# A nanobody against a Corynebacterium phage tail assembly protein

## The starting interface

The starting design was a 125-residue nanobody modelled against a largely helical site on a phage tail assembly protein from Corynebacterium.

Target sequence: MATFTLDSLREVVDKKYAPTVIEDGDTRYELPNILRLEKKKRDKIFDLIASIEGAIEDGDGEDFDAQLSIFSEIIETAEKNGNGKALVNNLDDPAMLLEVATSWMEASELGEAEL

Starting nanobody: EVQLQASGGGFVQPGGSLRLSCAASGYTLLFLYMGWFRQAPGKEREFVSAIRTVGVPTTYYADSVKGRFTISRDNSKNTVYLQMNSLRAEDTATYYCAPRLPLSRGPAGGYSKYWGQGTQVTVSS

Structure prediction before any mutation:
């Protein structure tokens, strides 16, 4: 049983739904948990995920560059400080892009803390 | 071509254990996570568990199986396992393996291409 103040509720939410952060010198990129994004951005990201799933159904799962482009667009959309394109340009190594995208998507999966 | 085959099912008494295997051939970035799903007669498909296929293995479990089932991966065999302990009658189902992305809202058809015949798990006295 929990009784909240608005401040204690904010603290709980800030901890539970922490952003994914990438720092590059003086630049800080932030990818908020998907529940904390505005609706327009959330809807776009779910549409992008659905397009990856559609490729699985169509047998186009081997188009590596197309899949990477979709992950890039997810990350660019999620970045909150207007620096999404700069972040994606710095993640030009596919391994870096995949690590950021999977880490953000894992963190955003509701109630799915790692065991 | 990417193919997945689930195996290892069987008949077991309540409280027993089984280990399922999902052998994969081929590869795609869409397999960032491999998942186990199950369907009992007359019921809808149910998510069971998922594991990250690359890097540090991150695992996910449906609430109904947490603490009883353990998902794992053997990269040398390109195989994902589901260790099922403390089995109950309600775990009776056909079990399937398929790719799953985090945050997926995918239609049932998105995974049915890879389900194949599945593997039957029957838990009964």
């Amino acid at each position: 049983m929990a009784t909240f103040t608005l401040d204690s509720l904010r603290e709980v939410v800030d901890k539970k739904y922490a952003p994914t952060v990438i720092e590059d010198g003086d630049t800080r990129y932030e990818l908020p948990n998907i529940l904390r994004l505005e609706k327009k951005k959330r809807d776009k990201i779910f549409d992008l995920i659905a397009s990856i799933e559609g490729a699985i159904e169509d047998g186009d799962g081997e188009d590596f560059d197309a899949q990477l482009s979709i992950f890039s667009e997810i990350i660019e959309t999620a970045e909150k400080n207007g620096n999404g394109k700069a972040l994606v340009n710095n993640l030009d190594d596919p391994a870096m892009l995949l690590e950021v995208a999977t880490s953000w998507m894992e963190a955003s999966e509701l109630g799915e803390a790692e065991l | 071509e990417v193919q997945l085959q689930a195996s290892g099912g069987g008949f077991v008494q309540p409280g027993g254990s089984l280990r399922l295997s999902c052998a994969a051939s081929g590869y795609t970035l869409l397999f960032l996570y491999m998942g186990w799903f199950r369907q009992a007669p007359g019921k809808e498909r149910e998510f069971v568990s998922a594991i990250r296929t690359v890097g540090v293995p991150t695992t996910y479990y449906a609430d109904s199986v947490k603490g009883r089932f353990t998902i794992s991966r053997d990269n040398s065999k390109n195989t994902v396992y589901l260790q099922m302990n403390s089995l109950r009658a309600e775990d009776t189902a056909t079990y399937y393996c398929a790719p799953r992305l985090p945050l997926s809202r995918g239609p049932a058809g998105g995974y049915s291409k890879y389900w194949g015949q599945g593997t039957q798990v029957t838990v009964s006295s």

All structures and binding outcomes here came from computation, and none was measured. Numbering runs sequentially along each chain, without an antibody numbering scheme.

The binder's CDR1 laid Leu29, Leu30 and Leu32 on a hydrophobic surface that included target Ile52, Ile56, Phe64, Leu68 and Phe71. Its Tyr33, Arg52 and Tyr60 gathered around target Glu106. In CDR3, Leu103 sat among target Ile34, Ile49, Met105, Ser108 and Glu109, with a backbone hydrogen bond to Glu109.

Each step mutated the template, meaning the best design so far, and was compared with it.

## CDR3 and the acidic patch

Introduced into the template in step 1, arginine 52 to glycine, proline 102 to histidine and leucine 103 to lysine produced a predicted loss in binding. The variant could not be placed confidently on the target. Arg52 had formed salt bridges with target Glu99 and Glu106, which glycine cannot do, and lysine put a charge where Leu103 had occupied a mostly nonpolar pocket. Either could have contributed, as could losing Pro102 against target Met105.

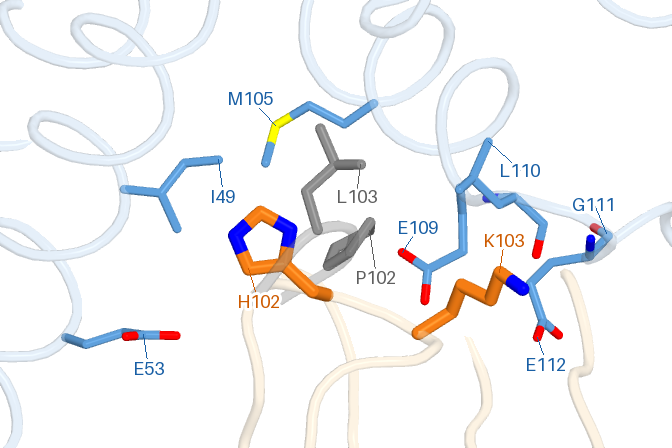
Leucine 103 to lysine and proline 102 to histidine, overlaid on the earlier pose near target Ile49, Met105 and Glu109, with old side chains gray, new ones orange and target residues blue. Here and below, any dashes link polar atoms that lie close in one sampled model; some don't hold up in repeat predictions, and the text doesn't count them.

For binding to the target, proline 102 to glutamine with serine 104 to threonine was computed to be harmful in step 2. No reliable pose emerged. Proline restrains a loop's backbone, so glutamine may have loosened CDR3, while threonine's extra methyl may have disturbed Ser104's hydrogen bond to target Glu53.

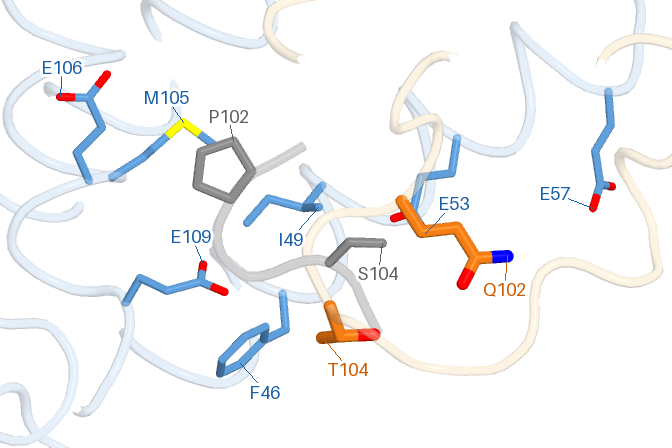
Proline 102 to glutamine and serine 104 to threonine, overlaid on the earlier pose near target Glu53 and Met105.

After valine 54 to serine, alanine 108 to glycine and tyrosine 111 to phenylalanine in step 3, the binder was expected to show about the template's affinity. Positions 54 and 108 had no lasting contact before or after. Phe111 packed on target Glu53 and Ile56, where tyrosine had only grazed Glu53, but this brought no net benefit and the template was kept.

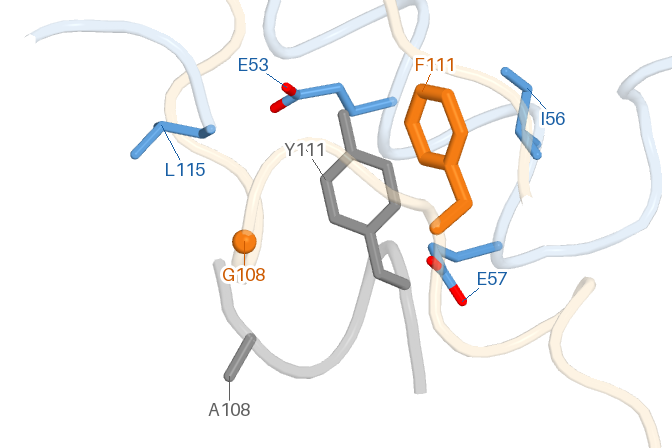
Tyrosine 111 to phenylalanine and alanine 108 to glycine, with target Glu53, Ile56 and Glu57.

In step 4, arginine 52 to leucine, leucine 101 to proline and tyrosine 111 to glutamine produced a loss in predicted binding. The complex became uncertain. Leucine offered no charge to target Glu99 and Glu106, and proline may have bent the loop where Leu101 had rested on target Ile52.

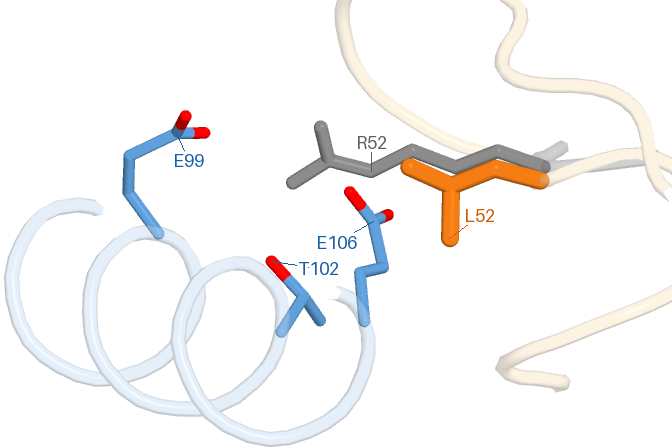
Arginine 52 to leucine, overlaid on the earlier pose beside target Glu99, Thr102 and Glu106.

Step 5 combined leucine 32 to phenylalanine, leucine 103 to isoleucine and serine 104 to glycine, and was harmful to modelled binding. With no dependable pose, the cause stayed open. A ring may have crowded Leu32's place against target Phe71 and Thr102, isoleucine reshaped the side chain in the pocket, and glycine lacked the hydroxyl that had reached target Glu53.

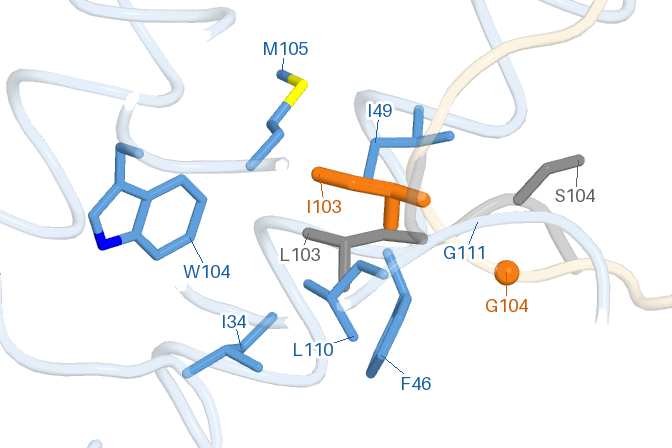
Leucine 103 to isoleucine and serine 104 to glycine, with target Ile34, Phe46, Ile49 and Met105.

After tyrosine 33 to asparagine, arginine 105 to valine and glycine 110 to tyrosine in step 6, predicted affinity fell below the template's. The binder found no convincing position. The shorter side chains may have failed to reach target Glu106, which Tyr33 had hydrogen bonded, and target Phe46, on which Arg105 had lain. Gly110 had made no stable contact.

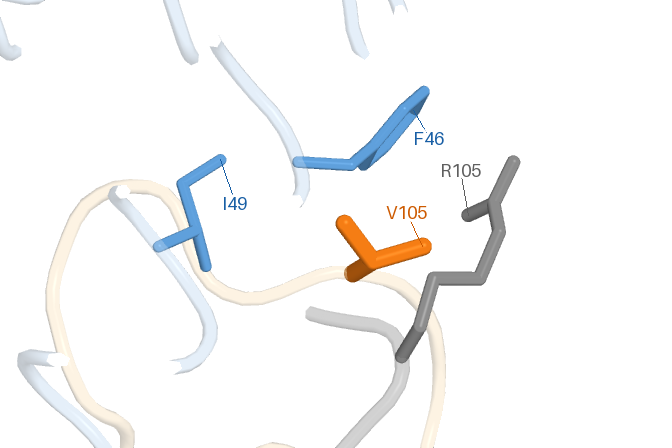
Arginine 105 to valine, overlaid on the earlier pose near target Phe46 and Ile49.

Introduced in step 7, tyrosine 33 to lysine and proline 107 to serine produced a predicted gain in binding, and the variant became the template. Lys33 still packed on target Glu106 but replaced the hydrogen bond with a salt bridge. Nearby, binder Tyr60 gained a hydrogen bond to that glutamate, while Arg52 added packing on target Thr102 and a hydrogen bond to target Ser103. Position 107 stayed out of steady contact, so charge pairing was the likelier explanation, although lysine was not tested alone.

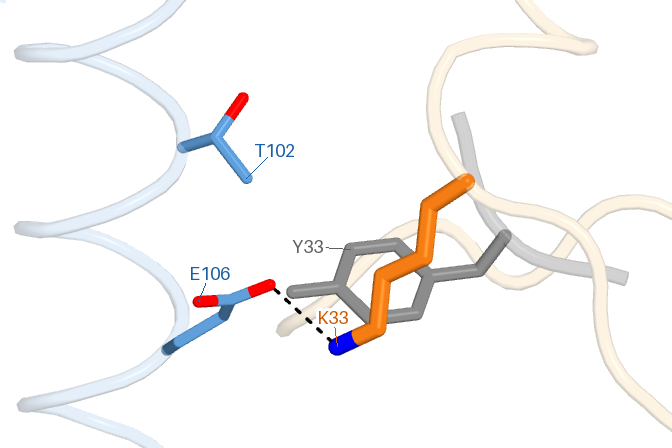
Tyrosine 33 to lysine, with target Thr102 and Glu106.

For predicted binding, step 8's arginine 52 to tyrosine, proline 102 to asparagine and arginine 105 to leucine were very harmful. No pose could be trusted. Tyrosine can donate a hydrogen bond but cannot replace Arg52's salt bridges, and the proline lying on target Met105 and Glu106 was removed with it.

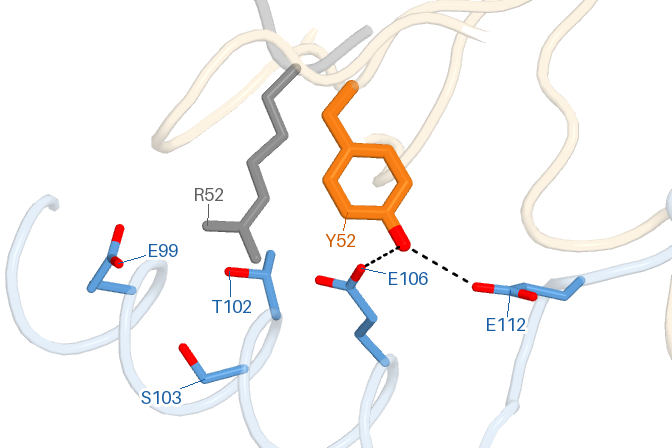
Arginine 52 to tyrosine, with target Glu99, Thr102, Ser103 and Glu106.

## CDR1 and the nonpolar contacts of CDR3

After leucine 29 to aspartate and leucine 30 to arginine in step 9, the binder was expected to lose affinity. Leu29 had packed on target Phe64, Gln67 and Leu68, whereas Asp29 held no steady contact. Arg30 left target Ile52 and Ile56 for Phe64. Binder Leu101 picked up target Ile49, but the charged side chains apparently covered this hydrophobic surface poorly.

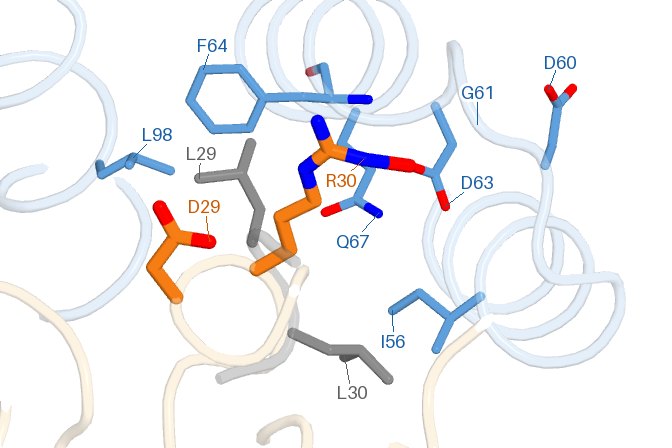
Leucine 30 to arginine and leucine 29 to aspartate, with target Ile56, Phe64 and Gln67.

Placed in the template in step 10, proline 102 to isoleucine and serine 112 to valine produced a large predicted loss in binding. The pose was again unresolved. Ser112 had no regular partner, which cast more suspicion on position 102. Isoleucine is nonpolar too, so proline's shape and rigidity may have been what suited target Met105 and Glu106.

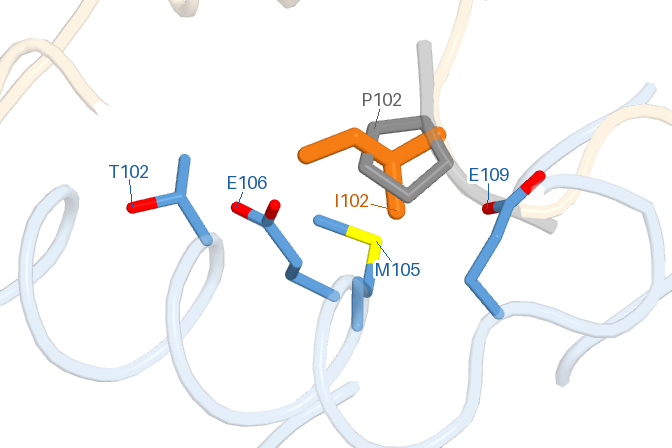
Proline 102 to isoleucine, with target Thr102, Met105, Glu106 and Glu109.

In step 11, leucine 103 to tyrosine, serine 104 to arginine and glycine 110 to lysine were computed to harm binding. Extra positive charge might seem to suit an acidic target, yet no credible complex formed. Tyrosine may have overfilled the Leu103 pocket, and arginine was much longer than the serine that had met target Glu53.

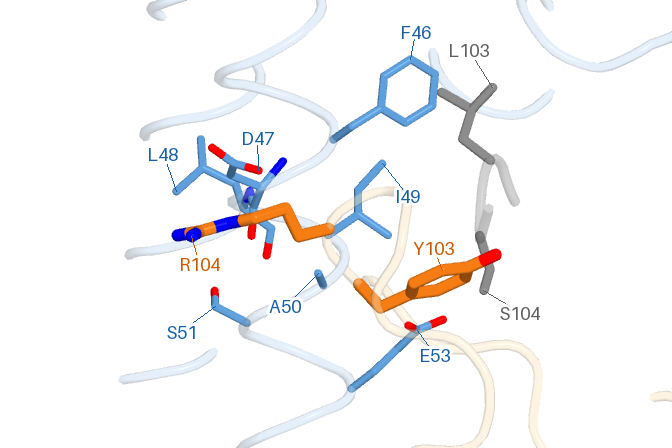
Leucine 103 to tyrosine and serine 104 to arginine, overlaid on the earlier pose near target Phe46, Ile49 and Glu53.

After leucine 29 to asparagine, leucine 101 to isoleucine and arginine 105 to tryptophan in step 12, modelled affinity dropped. The binder's placement was unclear. Asparagine put a polar group at the CDR1 hydrophobic contact, isoleucine may have fitted differently against target Ile52, Phe71 and Met105, and tryptophan replaced a flexible, charged side chain beside target Phe46.

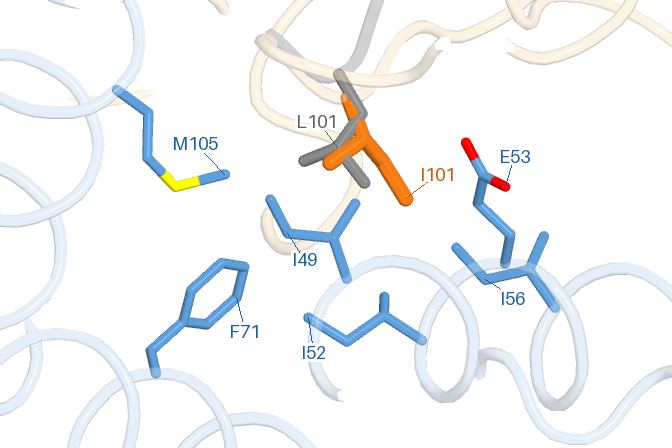
Leucine 101 to isoleucine, with target Ile52, Phe71 and Met105.

Introduced in step 13, leucine 29 to glutamate and leucine 103 to isoleucine produced a large loss in predicted binding, leaving no well-defined pose. Both nonpolar anchors changed at once. Glutamate brought charge toward target Phe64 and Leu68, and isoleucine, which branches nearer the backbone, may not have reached into the pocket as leucine had.

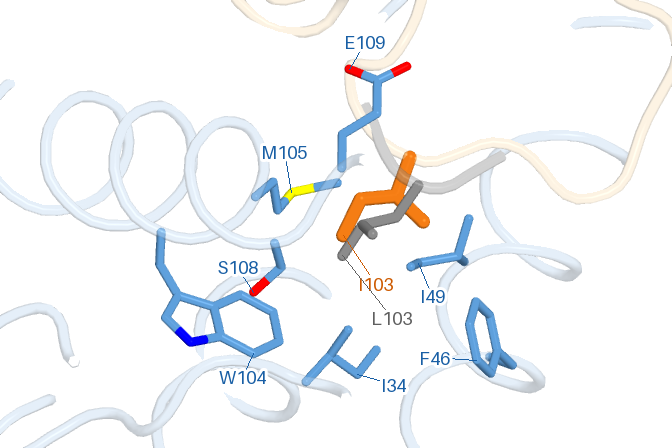
Leucine 103 to isoleucine, with target Ile34, Ile49, Met105 and Glu109.

Step 14's tyrosine 27 to proline, leucine 103 to valine and tyrosine 111 to serine were predicted to be very harmful to binding. The modelled arrangement was unreliable. Valine would fill less of the pocket, serine removed a ring that by now packed on target Glu53, and proline may have distorted CDR1.

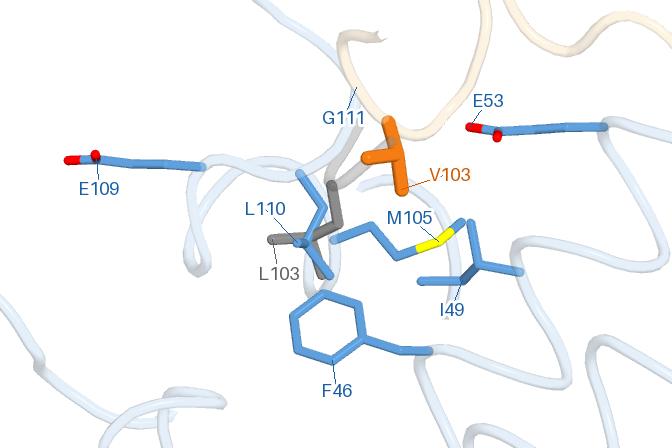
Leucine 103 to valine, with target Ile49, Met105 and Glu109.

After tyrosine 27 to phenylalanine and leucine 103 to phenylalanine in step 15, the binder was expected to show lower affinity. It had no settled pose. Tyr27 had only brushed target Glu62 and Phe64 and lost just a hydroxyl, so a poor fit of the ring at position 103 seemed more likely.

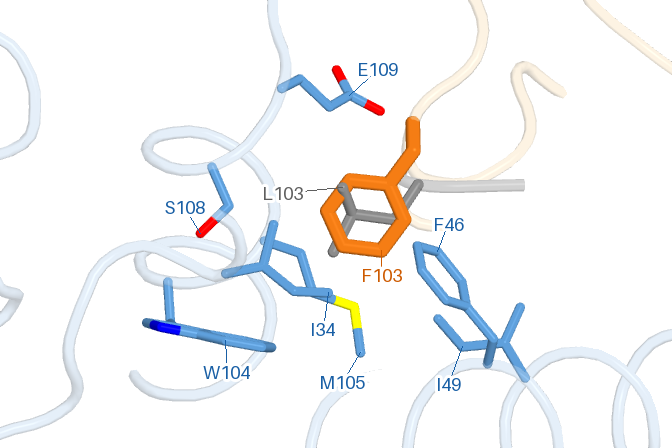
Leucine 103 to phenylalanine, with target Ile34, Ile49 and Met105.

In step 16, tyrosine 27 to tryptophan and arginine 105 to isoleucine produced a computed loss in binding, without a clear pose. The earlier contacts, light ones for Tyr27 and target Phe46 for Arg105, did little to explain it.

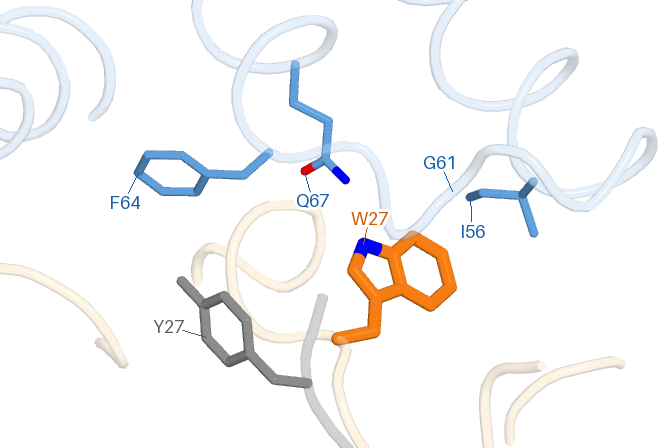
Tyrosine 27 to tryptophan, with target Ile56, Gly61, Phe64 and Gln67.

For binding to the target, step 17's leucine 30 to phenylalanine, alanine 108 to arginine and tyrosine 111 to phenylalanine were predicted to be beneficial, and all were carried forward. Phe30 kept target Ile52 and Ile56 and extended to Gly61, Gln67, Ile70 and Phe71, suggesting room for a larger nonpolar group. Arg108 made a salt bridge with target Glu114, where alanine had had no partner. Binder Phe111 and Phe31 both gained target Ile56, while Leu101 lost target Phe71. Since Phe111 had appeared in neutral step 3, the other mutations were the more plausible contributors.

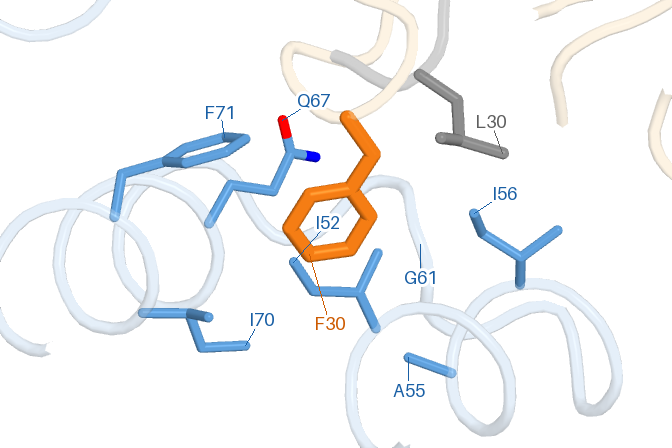
Leucine 30 to phenylalanine, with target Ile52, Ile56, Gln67, Ile70 and Phe71.

## The rim of the interface and the CDR3 pocket

After valine 54 to serine, arginine 100 to leucine and glycine 106 to asparagine in step 18, the binder showed a large gain in predicted affinity and became the template. Local contacts did not account for it. Ser54 only skimmed target Leu98 and Glu99, where valine had packed on Leu98. Leu100 lost arginine's faint contact with target Glu114, and Asn106 traded glycine's backbone hydrogen bond to target Glu53 for slight contact with Glu53 and Glu57. Binder Ser104 also lost its hydrogen bond to Glu53.

Elsewhere, binder Glu1 packed on target Gly59, binder Val2 formed a backbone hydrogen bond with it, and Phe30 reached target Ala55. The whole binder may have seated differently, but no single mutation could be credited.

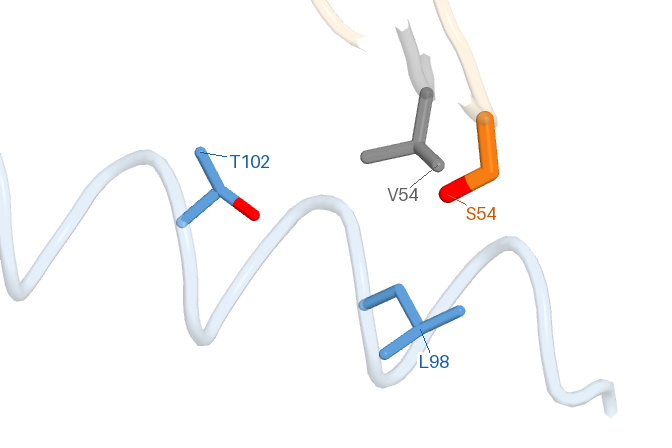
Valine 54 to serine, with target Leu98 and Thr102.

Introduced into this template in step 19, tyrosine 27 to arginine and leucine 103 to asparagine produced a large predicted loss in binding. No pose was secure. Tyr27 had by then packed on target Phe64 and shared a backbone hydrogen bond with target Glu62. Asparagine, though close to leucine in shape, is polar and probably suited the pocket badly.

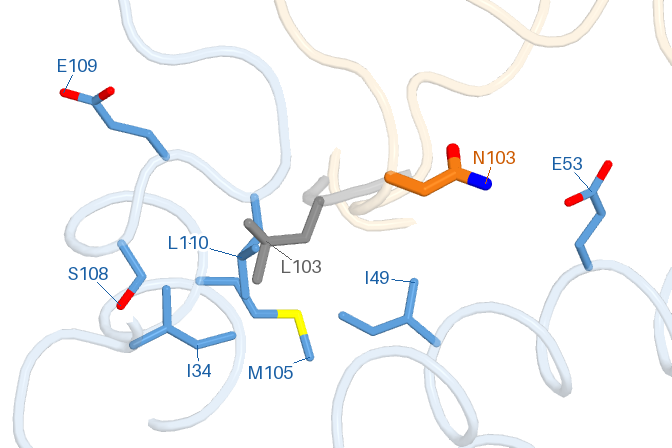
Leucine 103 to asparagine, with target Ile34, Ile49, Met105 and Glu109.

## What the target wants from a binder

The best design came from step 18. It had a confidently modelled interface and far better predicted binding than the start, and carried Phe30, Lys33, Ser54, Leu100, Asn106, Ser107, Arg108 and Phe111.

Final nanobody: EVQLQASGGGFVQPGGSLRLSCAASGYTLFFLKMGWFRQAPGKEREFVSAIRTSGVPTTYYADSVKGRFTISRDNSKNTVYLQMNSLRAEDTATYYCAPLLPLSRNSRGGFSKYWGQGTQVTVSS

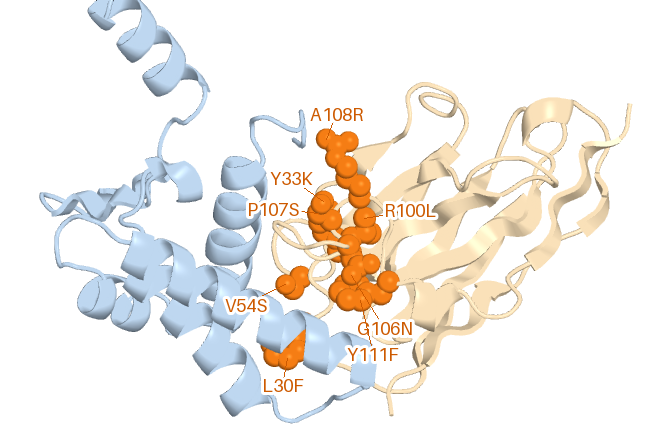
The final complex, with the target pale blue, the binder pale orange and side chains that differ from the start as orange spheres.

The predictions favored nonpolar CDR1 side chains: Leu29 against target Phe64 and Leu68, Phe30 across target Ile52, Ile56, Ile70 and Phe71, and Leu32 against target Phe71 and Met105. At target Glu99 and Glu106 they favored long, positively charged partners, with Arg52 bridging both and Lys33 pairing with Glu106.

In CDR3 they favored Leu101 on target Ile52, Pro102 on target Met105, and Leu103 in the pocket lined by target Ile34, Ile49 and Met105. Binder Ser104, Arg105 and Phe111 finished around target Glu53, with Arg105 forming a salt bridge to it.

The predictions argued against charged or polar side chains at binder positions 29 and 30, neutral ones at 52, and even conservative replacements of Leu103. Every variant that altered Tyr27, Pro102, Ser104 or Arg105 also fared worse. Mutations always came in groups, so these preferences were inferred from recurring patterns, and none was established for a single residue.